The target was a DUF504 domain-containing protein from a Candidatus Woesearchaeota archaeon, or possibly one domain of it. Its site comprised a loop (Arg28, Phe29 and Lys30), strand residues Tyr25 to Asp27 and Asp57 to Pro61, loop residues Met53 and Phe55, and the helical His63 and Arg64.

Target sequence: METIVELMNKIKWKEEDKSKFKIAYLDRFKDELQEIKFLDIKEINKFSMIIAMDFGDVEIPLHRIRKVYRDNVCIWKRD

The binder was a 113-residue nanobody, numbered sequentially rather than by an antibody scheme.

Starting sequence: QVQLQESGGGLVQAGGSLRLSCAASGNTSGIGGMGWYRQAPGKEREFVAAIYSGGDTFYADSVKGRFTISRDNAKNTVYLQMNSLKPEDTAVYYCASNNLDYWGQGTQVTVSS

Modelled complex:
Amino acid sequence: METIVELMNKIKWKEEDKSKFKIAYLDRFKDELQEIKFLDIKEINKFSMIIAMDFGDVEIPLHRIRKVYRDNVCIWKRD
Amino acid sequence: QVQLQESGGGLVQAGGSLRLSCAASGNTSGIGGMGWYRQAPGKEREFVAAIYSGGDTFYADSVKGRFTISRDNAKNTVYLQMNSLKPEDTAVYYCASNNLDYWGQGTQVTVSS
């Protein structure tokens, strides 16, 4: 299985229609995985990503990502 | 890199009040929310309260109505006002961010009967 870093970079550089993709991650204070559109990601670093939120940019470690969806179908996951 | 520093813990009689502070320093621009967990001896760490940069707040049922979380964005500081304290509130209180892997070292709160 691809690493999350490999998958995220593949979507960033090789996918023609990135609007198909969503990322689900753990927020420490919330019980449910939080979903974001791939297009809301401003930056992907070695260990984290920067996402745009209404109140400003938020940094999320890549290890918090638990699922990736393409057209609402889970294509990558880990526990 | 971010450092979280708690302060304001101590010994207080039941029915009393304390105000905890958590100051964030370093590269704080990526913090979306900050909050508090607590851990009593022999128990699992449990959620207490959180506040997000957008203003939304969340509380554990056990503290609703007694604790109030607030923030001062200019100081990158979150406060936990703890009123009507009970012996059951005795614990080490830890500050944490919602997304990033940063925790404070904890501050002891002891409520005597």

Nothing was measured in the laboratory; all structures and outcomes were computed. Each design was compared with the parent sequence, the best obtained up to that point.

## Gly54Ala

The Gly54Ala variant was predicted to bind less strongly than the parent sequence. Gly54, in CDR2, had only grazed target Phe55, and the variant could not be placed confidently. So marginal a contact did not explain the loss.

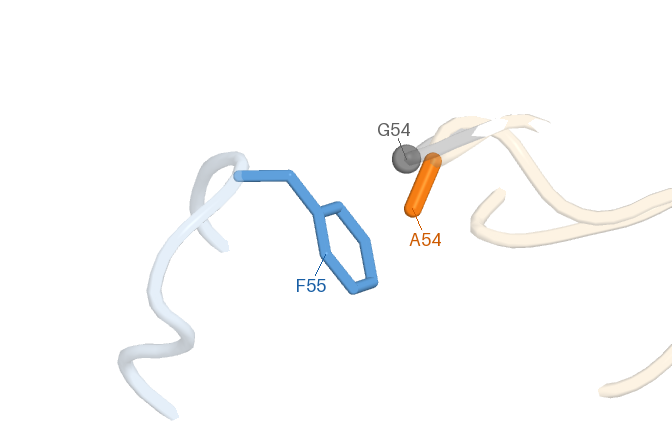
Gly54Ala beside target Phe55, with the old side chain gray, the new one orange and target residues blue. Only one of the repeated predictions is pictured each time, with dashes for its possible hydrogen bonds; the text follows the consensus of the predictions, so the two can differ.

## Gly30Arg, Ala50Asp and Tyr52Met

The computed effect of Gly30Arg, Ala50Asp and Tyr52Met together was unfavorable. In CDR1, Gly30 had shared a backbone hydrogen bond with target Glu59. In CDR2, Ala50 had packed against target Phe29, while Tyr52 had hydrogen-bonded to target Asp27 and touched Phe29 and Lys30. No reliable arrangement emerged. Placing a charge beside a ring or removing the tyrosine hydroxyl could have been costly, but neither was isolated.

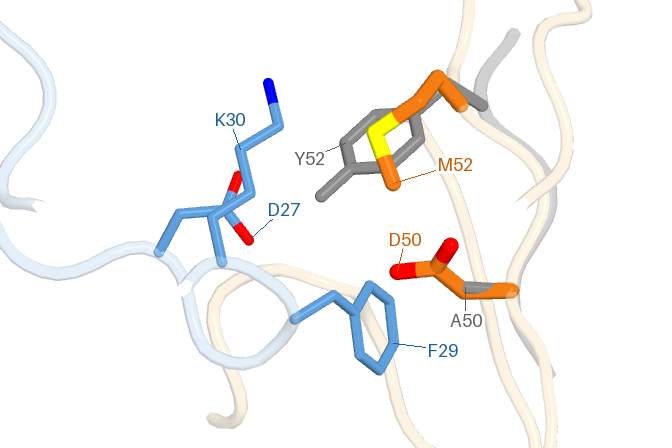
Tyr52Met and Ala50Asp, overlaid on the parent pose, with target Asp27, Phe29 and Lys30.

## Asp101Ser

Asp101Ser gave a binder predicted to be looser than its parent. Asp101, in CDR3, had formed salt bridges with target Arg28 and Arg64 and a hydrogen bond to His63. The variant's pose was uncertain, but short, neutral serine presumably could not replace a carboxylate in this basic patch.

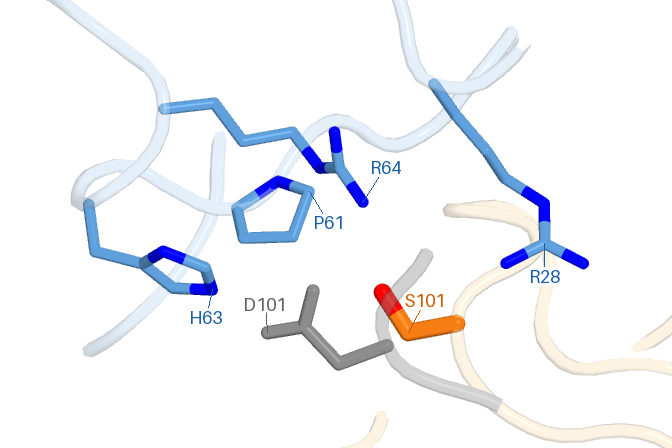
Asp101Ser with target Arg28, Pro61, His63 and Arg64.

## Gly35Asn

Predicted affinity declined with Gly35Asn. This CDR1 glycine had made only faint contact with target Phe29. No dependable complex was obtained, so crowding of the ring by a polar side chain remained a conjecture.

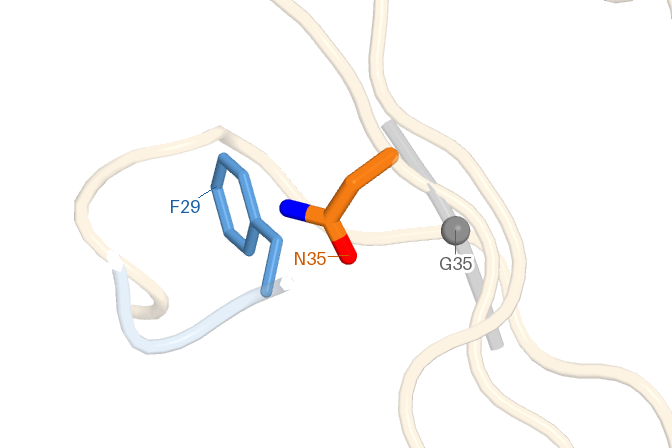
Gly35Asn beside target Phe29.

## Ala50Glu, Ser53Val and Asn99Ile

The design combining Ala50Glu, Ser53Val and Asn99Ile was expected to bind less strongly than the parent sequence. Ala50 had rested on target Phe29, CDR2 Ser53 on target Phe55, and CDR3 Asn99 on target Ile60, with its backbone bonded to Arg64. The new pose was unresolved. An acid at binder position 50 was again suspect, although again not tested alone.

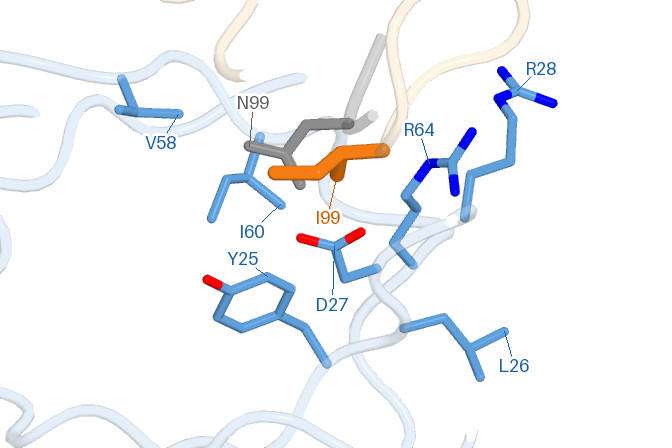
Asn99Ile, overlaid on the parent pose, with target Tyr25 to Arg28, Val58, Ile60 and Arg64.

## Phe58Leu

The computed effect of Phe58Leu on binding was highly favorable, and the substitution was carried forward. The CDR2 phenylalanine had made no persistent contact, whereas leucine packed against target Phe29 and Lys30. Binder Asn98 also lost its hydrogen bond to target Asp27 and bonded to the Arg28 backbone through its side chain instead of its main chain. The gain plausibly came from covering the target loop with nonpolar surface, rather than from anything unique to leucine.

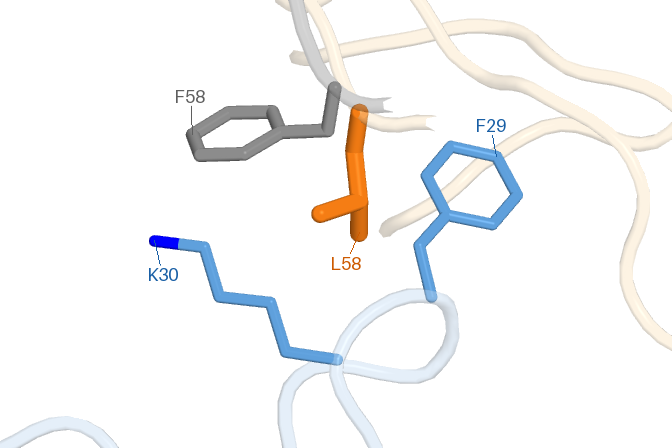
Phe58Leu with target Phe29 and Lys30.

## Ser97Asn

Ser97Asn yielded a binder modelled as much looser than its parent. The backbone of CDR3 Ser97 had hydrogen-bonded to target Arg28, and the variant had no trustworthy pose. Because asparagine offers the same backbone, the loss suggested limited room for a larger side chain.

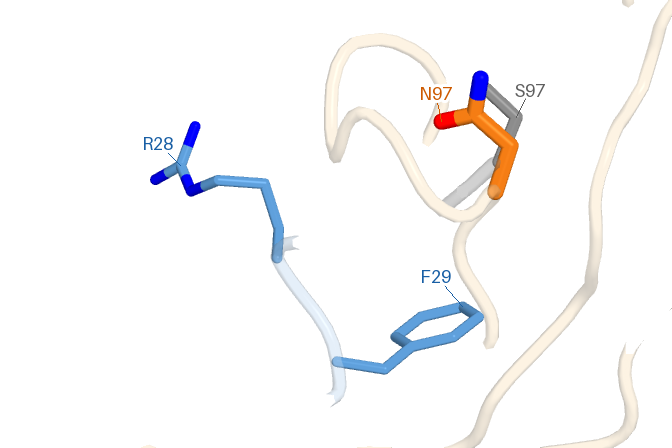
Ser97Asn with target Arg28 and Phe29.

## Gly32Thr

With Gly32Thr, predicted affinity fell below that of the parent sequence. The CDR1 glycine had merely brushed target Phe55 and Val58, and threonine packed against both. Binder Asn98 reverted to its original hydrogen bonds, and Asp101 leaned on target His63. These contacts did not account for the decline, which showed that extra packing need not help.

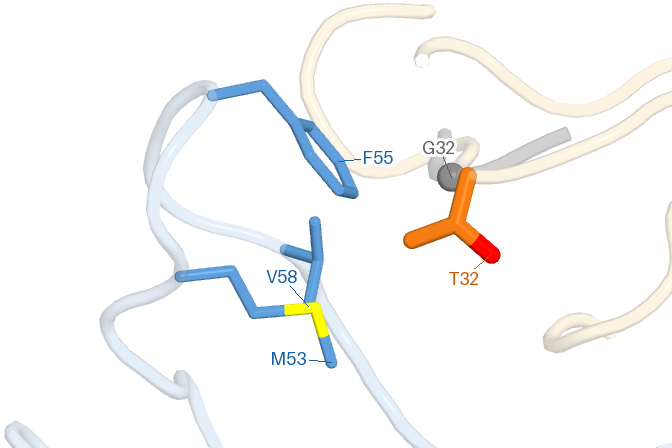
Gly32Thr with target Met53, Phe55 and Val58.

## Asn98Leu

The Asn98Leu variant was predicted to bind more strongly and became the parent sequence. In CDR3, the asparagine had hydrogen-bonded to the backbone of target Arg28 and Phe29 and packed on the latter. Leucine gave up those bonds but touched both Phe29 and Ile60, keeping a backbone bond to target Arg64. Bridging two hydrophobic side chains apparently outweighed the polar losses. Contact with target Glu59 passed from binder Leu100 to Asn99, and framework Trp103 left target Arg28.

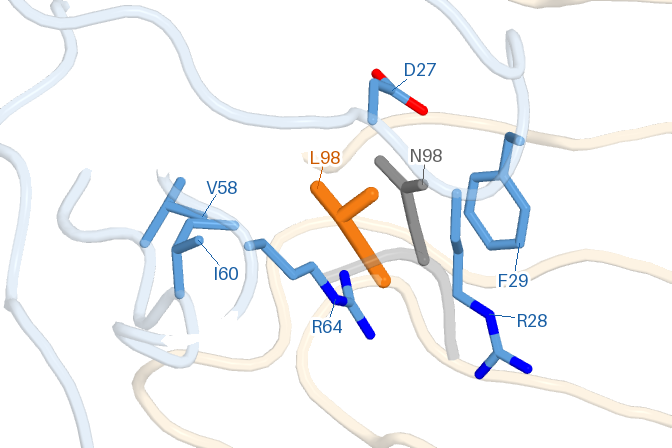
Asn98Leu with target Asp27 to Phe29, Val58, Ile60 and Arg64.

## Gly33Pro, Tyr52Glu and Leu98Phe

Together, Gly33Pro, Tyr52Glu and Leu98Phe had a strongly unfavorable computed effect. CDR1 Gly33 had lain at the edge of target Phe29, Tyr52 had bonded to target Asp27, and Leu98 had spanned target Phe29 and Ile60. No confident complex was found. A stiffened loop, repulsion between acids or an oversized ring could each have contributed.

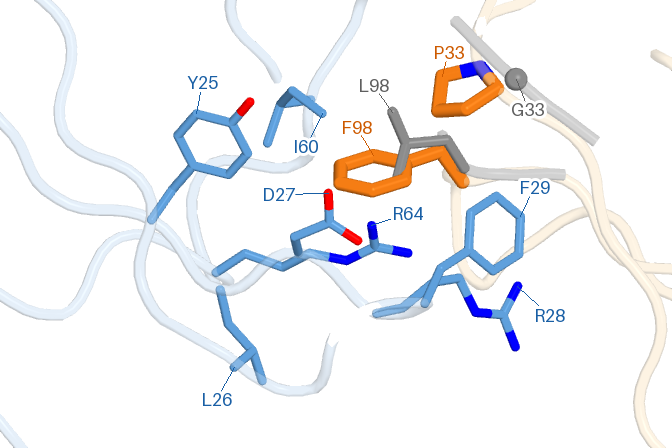
Leu98Phe and Gly33Pro, overlaid on the parent pose, with target Tyr25 to Phe29, Ile60 and Arg64.

## Leu98Ile

Leu98Ile produced a binder expected to be far looser than its parent. Isoleucine still touched target Phe29 but lost Ile60 and the backbone bond to Arg64. Binder Leu100 also lost its bond to Arg64, and Asn99 left target Glu59, although Trp103 returned to target Arg28. Since the two residues are isomers, shape seemed decisive: branching nearer the backbone may have limited the reach and displaced CDR3.

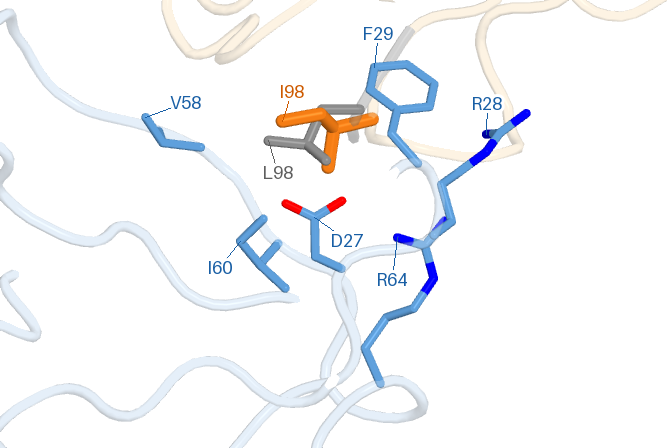
Leu98Ile with target Asp27 to Phe29, Val58, Ile60 and Arg64.

## Asn99Tyr

Predicted affinity improved with Asn99Tyr, which was retained. Asparagine had by then touched only target Glu59, whereas tyrosine lay against Tyr25, Asp27, Val58 and Ile60. It also took over backbone bonding to target Arg64 from binder Leu98 and Leu100. Leu98 now bonded to target Arg28, and Leu100 packed against target Glu59 and Pro61. The broad ring probably suited this largely nonpolar strand surface better than a small amide.

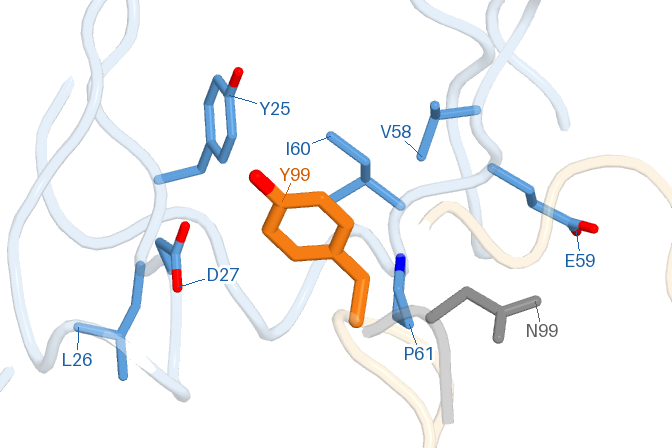
Asn99Tyr with target Tyr25 to Asp27 and Val58 to Pro61.

## Asp101Glu

The Asp101Glu variant was predicted to bind much less strongly than the parent sequence. Glutamate kept the salt bridge to target Arg64 but lost the hydrogen bond to His63. Binder Leu100 lost its backbone bond to target Arg28 and Tyr99 left target Asp27, while Leu98 regained a bond to Arg64. Charge alone was apparently insufficient, as one extra methylene seemed to misalign the loop.

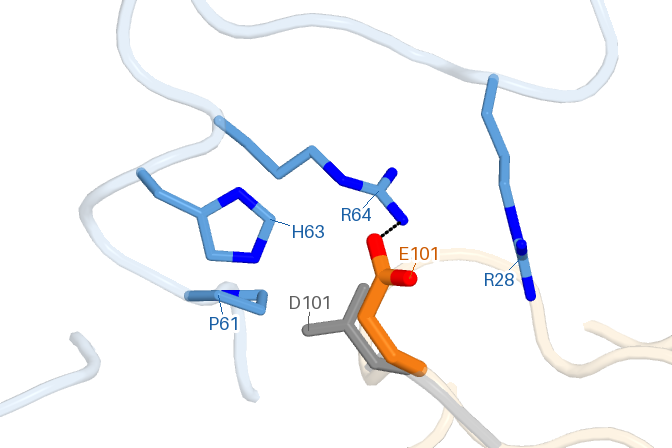
Asp101Glu with target Arg28, Pro61, His63 and Arg64.

## Ser97Trp

The computed effect of Ser97Trp was markedly unfavorable. The backbone bond to target Arg28 survived, but the indole added no contact. Binder Leu98, Tyr99 and Leu100 lost interactions with target Arg28, Asp27 and Glu59, respectively. As with asparagine, added bulk here appeared to unsettle CDR3.

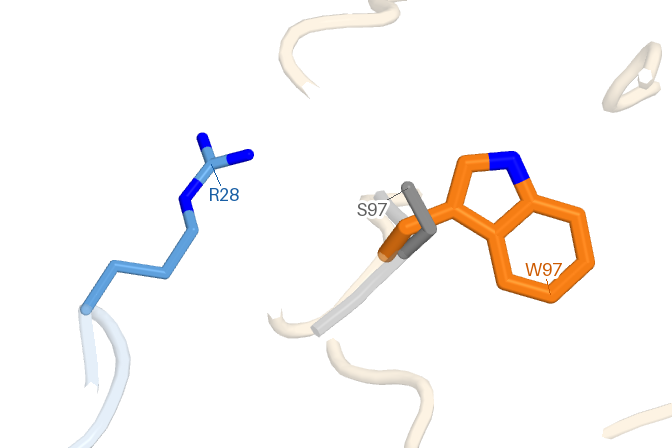
Ser97Trp beside target Arg28.

## Ile31Val, Ala50Gly and Leu58Phe

Ile31Val, Ala50Gly and Leu58Phe gave a binder predicted to be tighter than its parent, and all three were kept. CDR1 position 31 still only skimmed target Val58, and Gly50 largely withdrew from target Phe29. The restored Phe58 packed against target Phe29 and Lys30, as leucine had but the original phenylalanine had not. Binder Ser53 left target Phe55, and Tyr99 left target Asp27. Removing the methyl at position 50 may have made room for the ring, but no substitution could be credited individually.

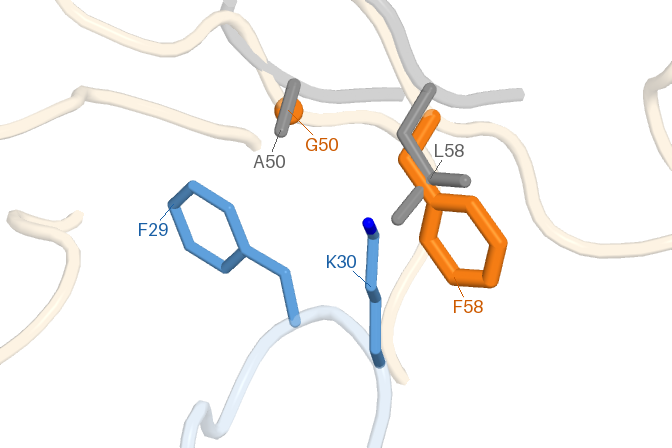
Leu58Phe and Ala50Gly with target Phe29 and Lys30.

## Tyr99Phe

Predicted affinity was essentially unchanged by Tyr99Phe, so tyrosine stayed. Phenylalanine preserved the packing against target Tyr25, Val58 and Ile60 and the backbone bond to Arg64, and also reached Met53. Binder Ser53 touched target Phe55 again. The ring, rather than the hydroxyl, therefore seemed to matter.

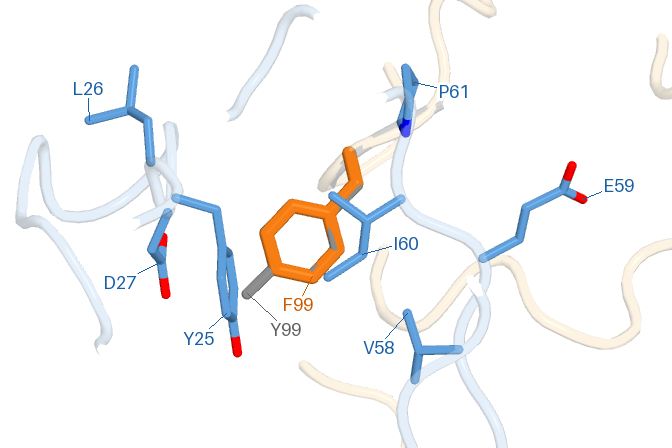
Tyr99Phe with target Tyr25 to Asp27 and Val58 to Pro61.

## Gly30Leu

The Gly30Leu variant was expected to bind about as strongly as the parent sequence and was not adopted. Leucine kept the backbone hydrogen bond with target Glu59 and packed against Asp57 and Glu59, while binder Ser53 regained target Phe55. A nonpolar side chain presumably had little to gain against two acids.

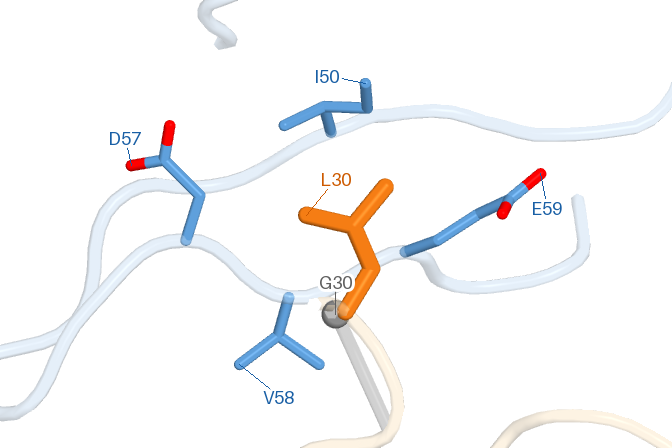
Gly30Leu with target Ile50, Asp57, Val58 and Glu59.

## The overall best design

The best design carried Ile31Val, Ala50Gly, Asn98Leu and Asn99Tyr, with position 58 back at phenylalanine. Its interface was modelled confidently, and its predicted binding far exceeded that of the starting sequence.

Final sequence: QVQLQESGGGLVQAGGSLRLSCAASGNTSGVGGMGWYRQAPGKEREFVAGIYSGGDTFYADSVKGRFTISRDNAKNTVYLQMNSLKPEDTAVYYCASLYLDYWGQGTQVTVSS

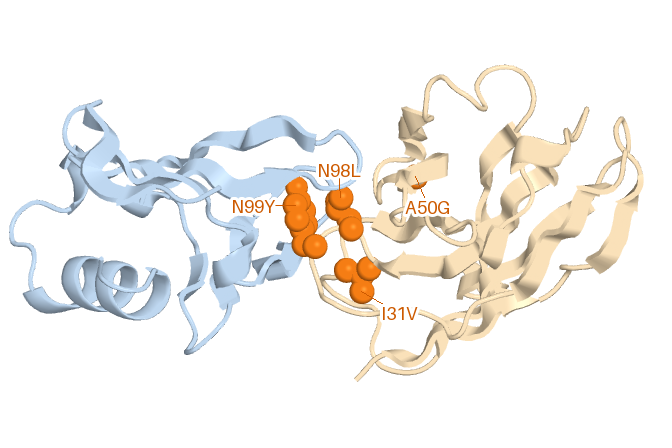
The final complex, with the target pale blue, the binder pale orange and side chains differing from the start as orange spheres.

## What the predictions favored

The predictions favored enclosing target Phe29 with aromatic and aliphatic side chains: framework Tyr37 and Phe47, together with Tyr52, Phe58 and Leu98. Leucine could also make the contacts at binder position 58, and Tyr52 added a hydrogen bond to target Asp27. In CDR3, they favored a small serine at 97, leucine at 98, an aromatic ring at 99 over target Tyr25, Val58 and Ile60, and aspartate at 101 to engage target His63 and Arg64. The backbone of binder residues 97 to 100 bonded to target Arg28 and Arg64, while that of Gly30 paired with target Glu59.

The predictions disfavored enlarging Ser97, putting isoleucine at 98, neutralizing or lengthening Asp101, and the side chains tried in place of Gly32, Gly35 and Gly54. Acids at position 50 and replacements of Tyr52 also warranted caution, although they were tested only in combinations.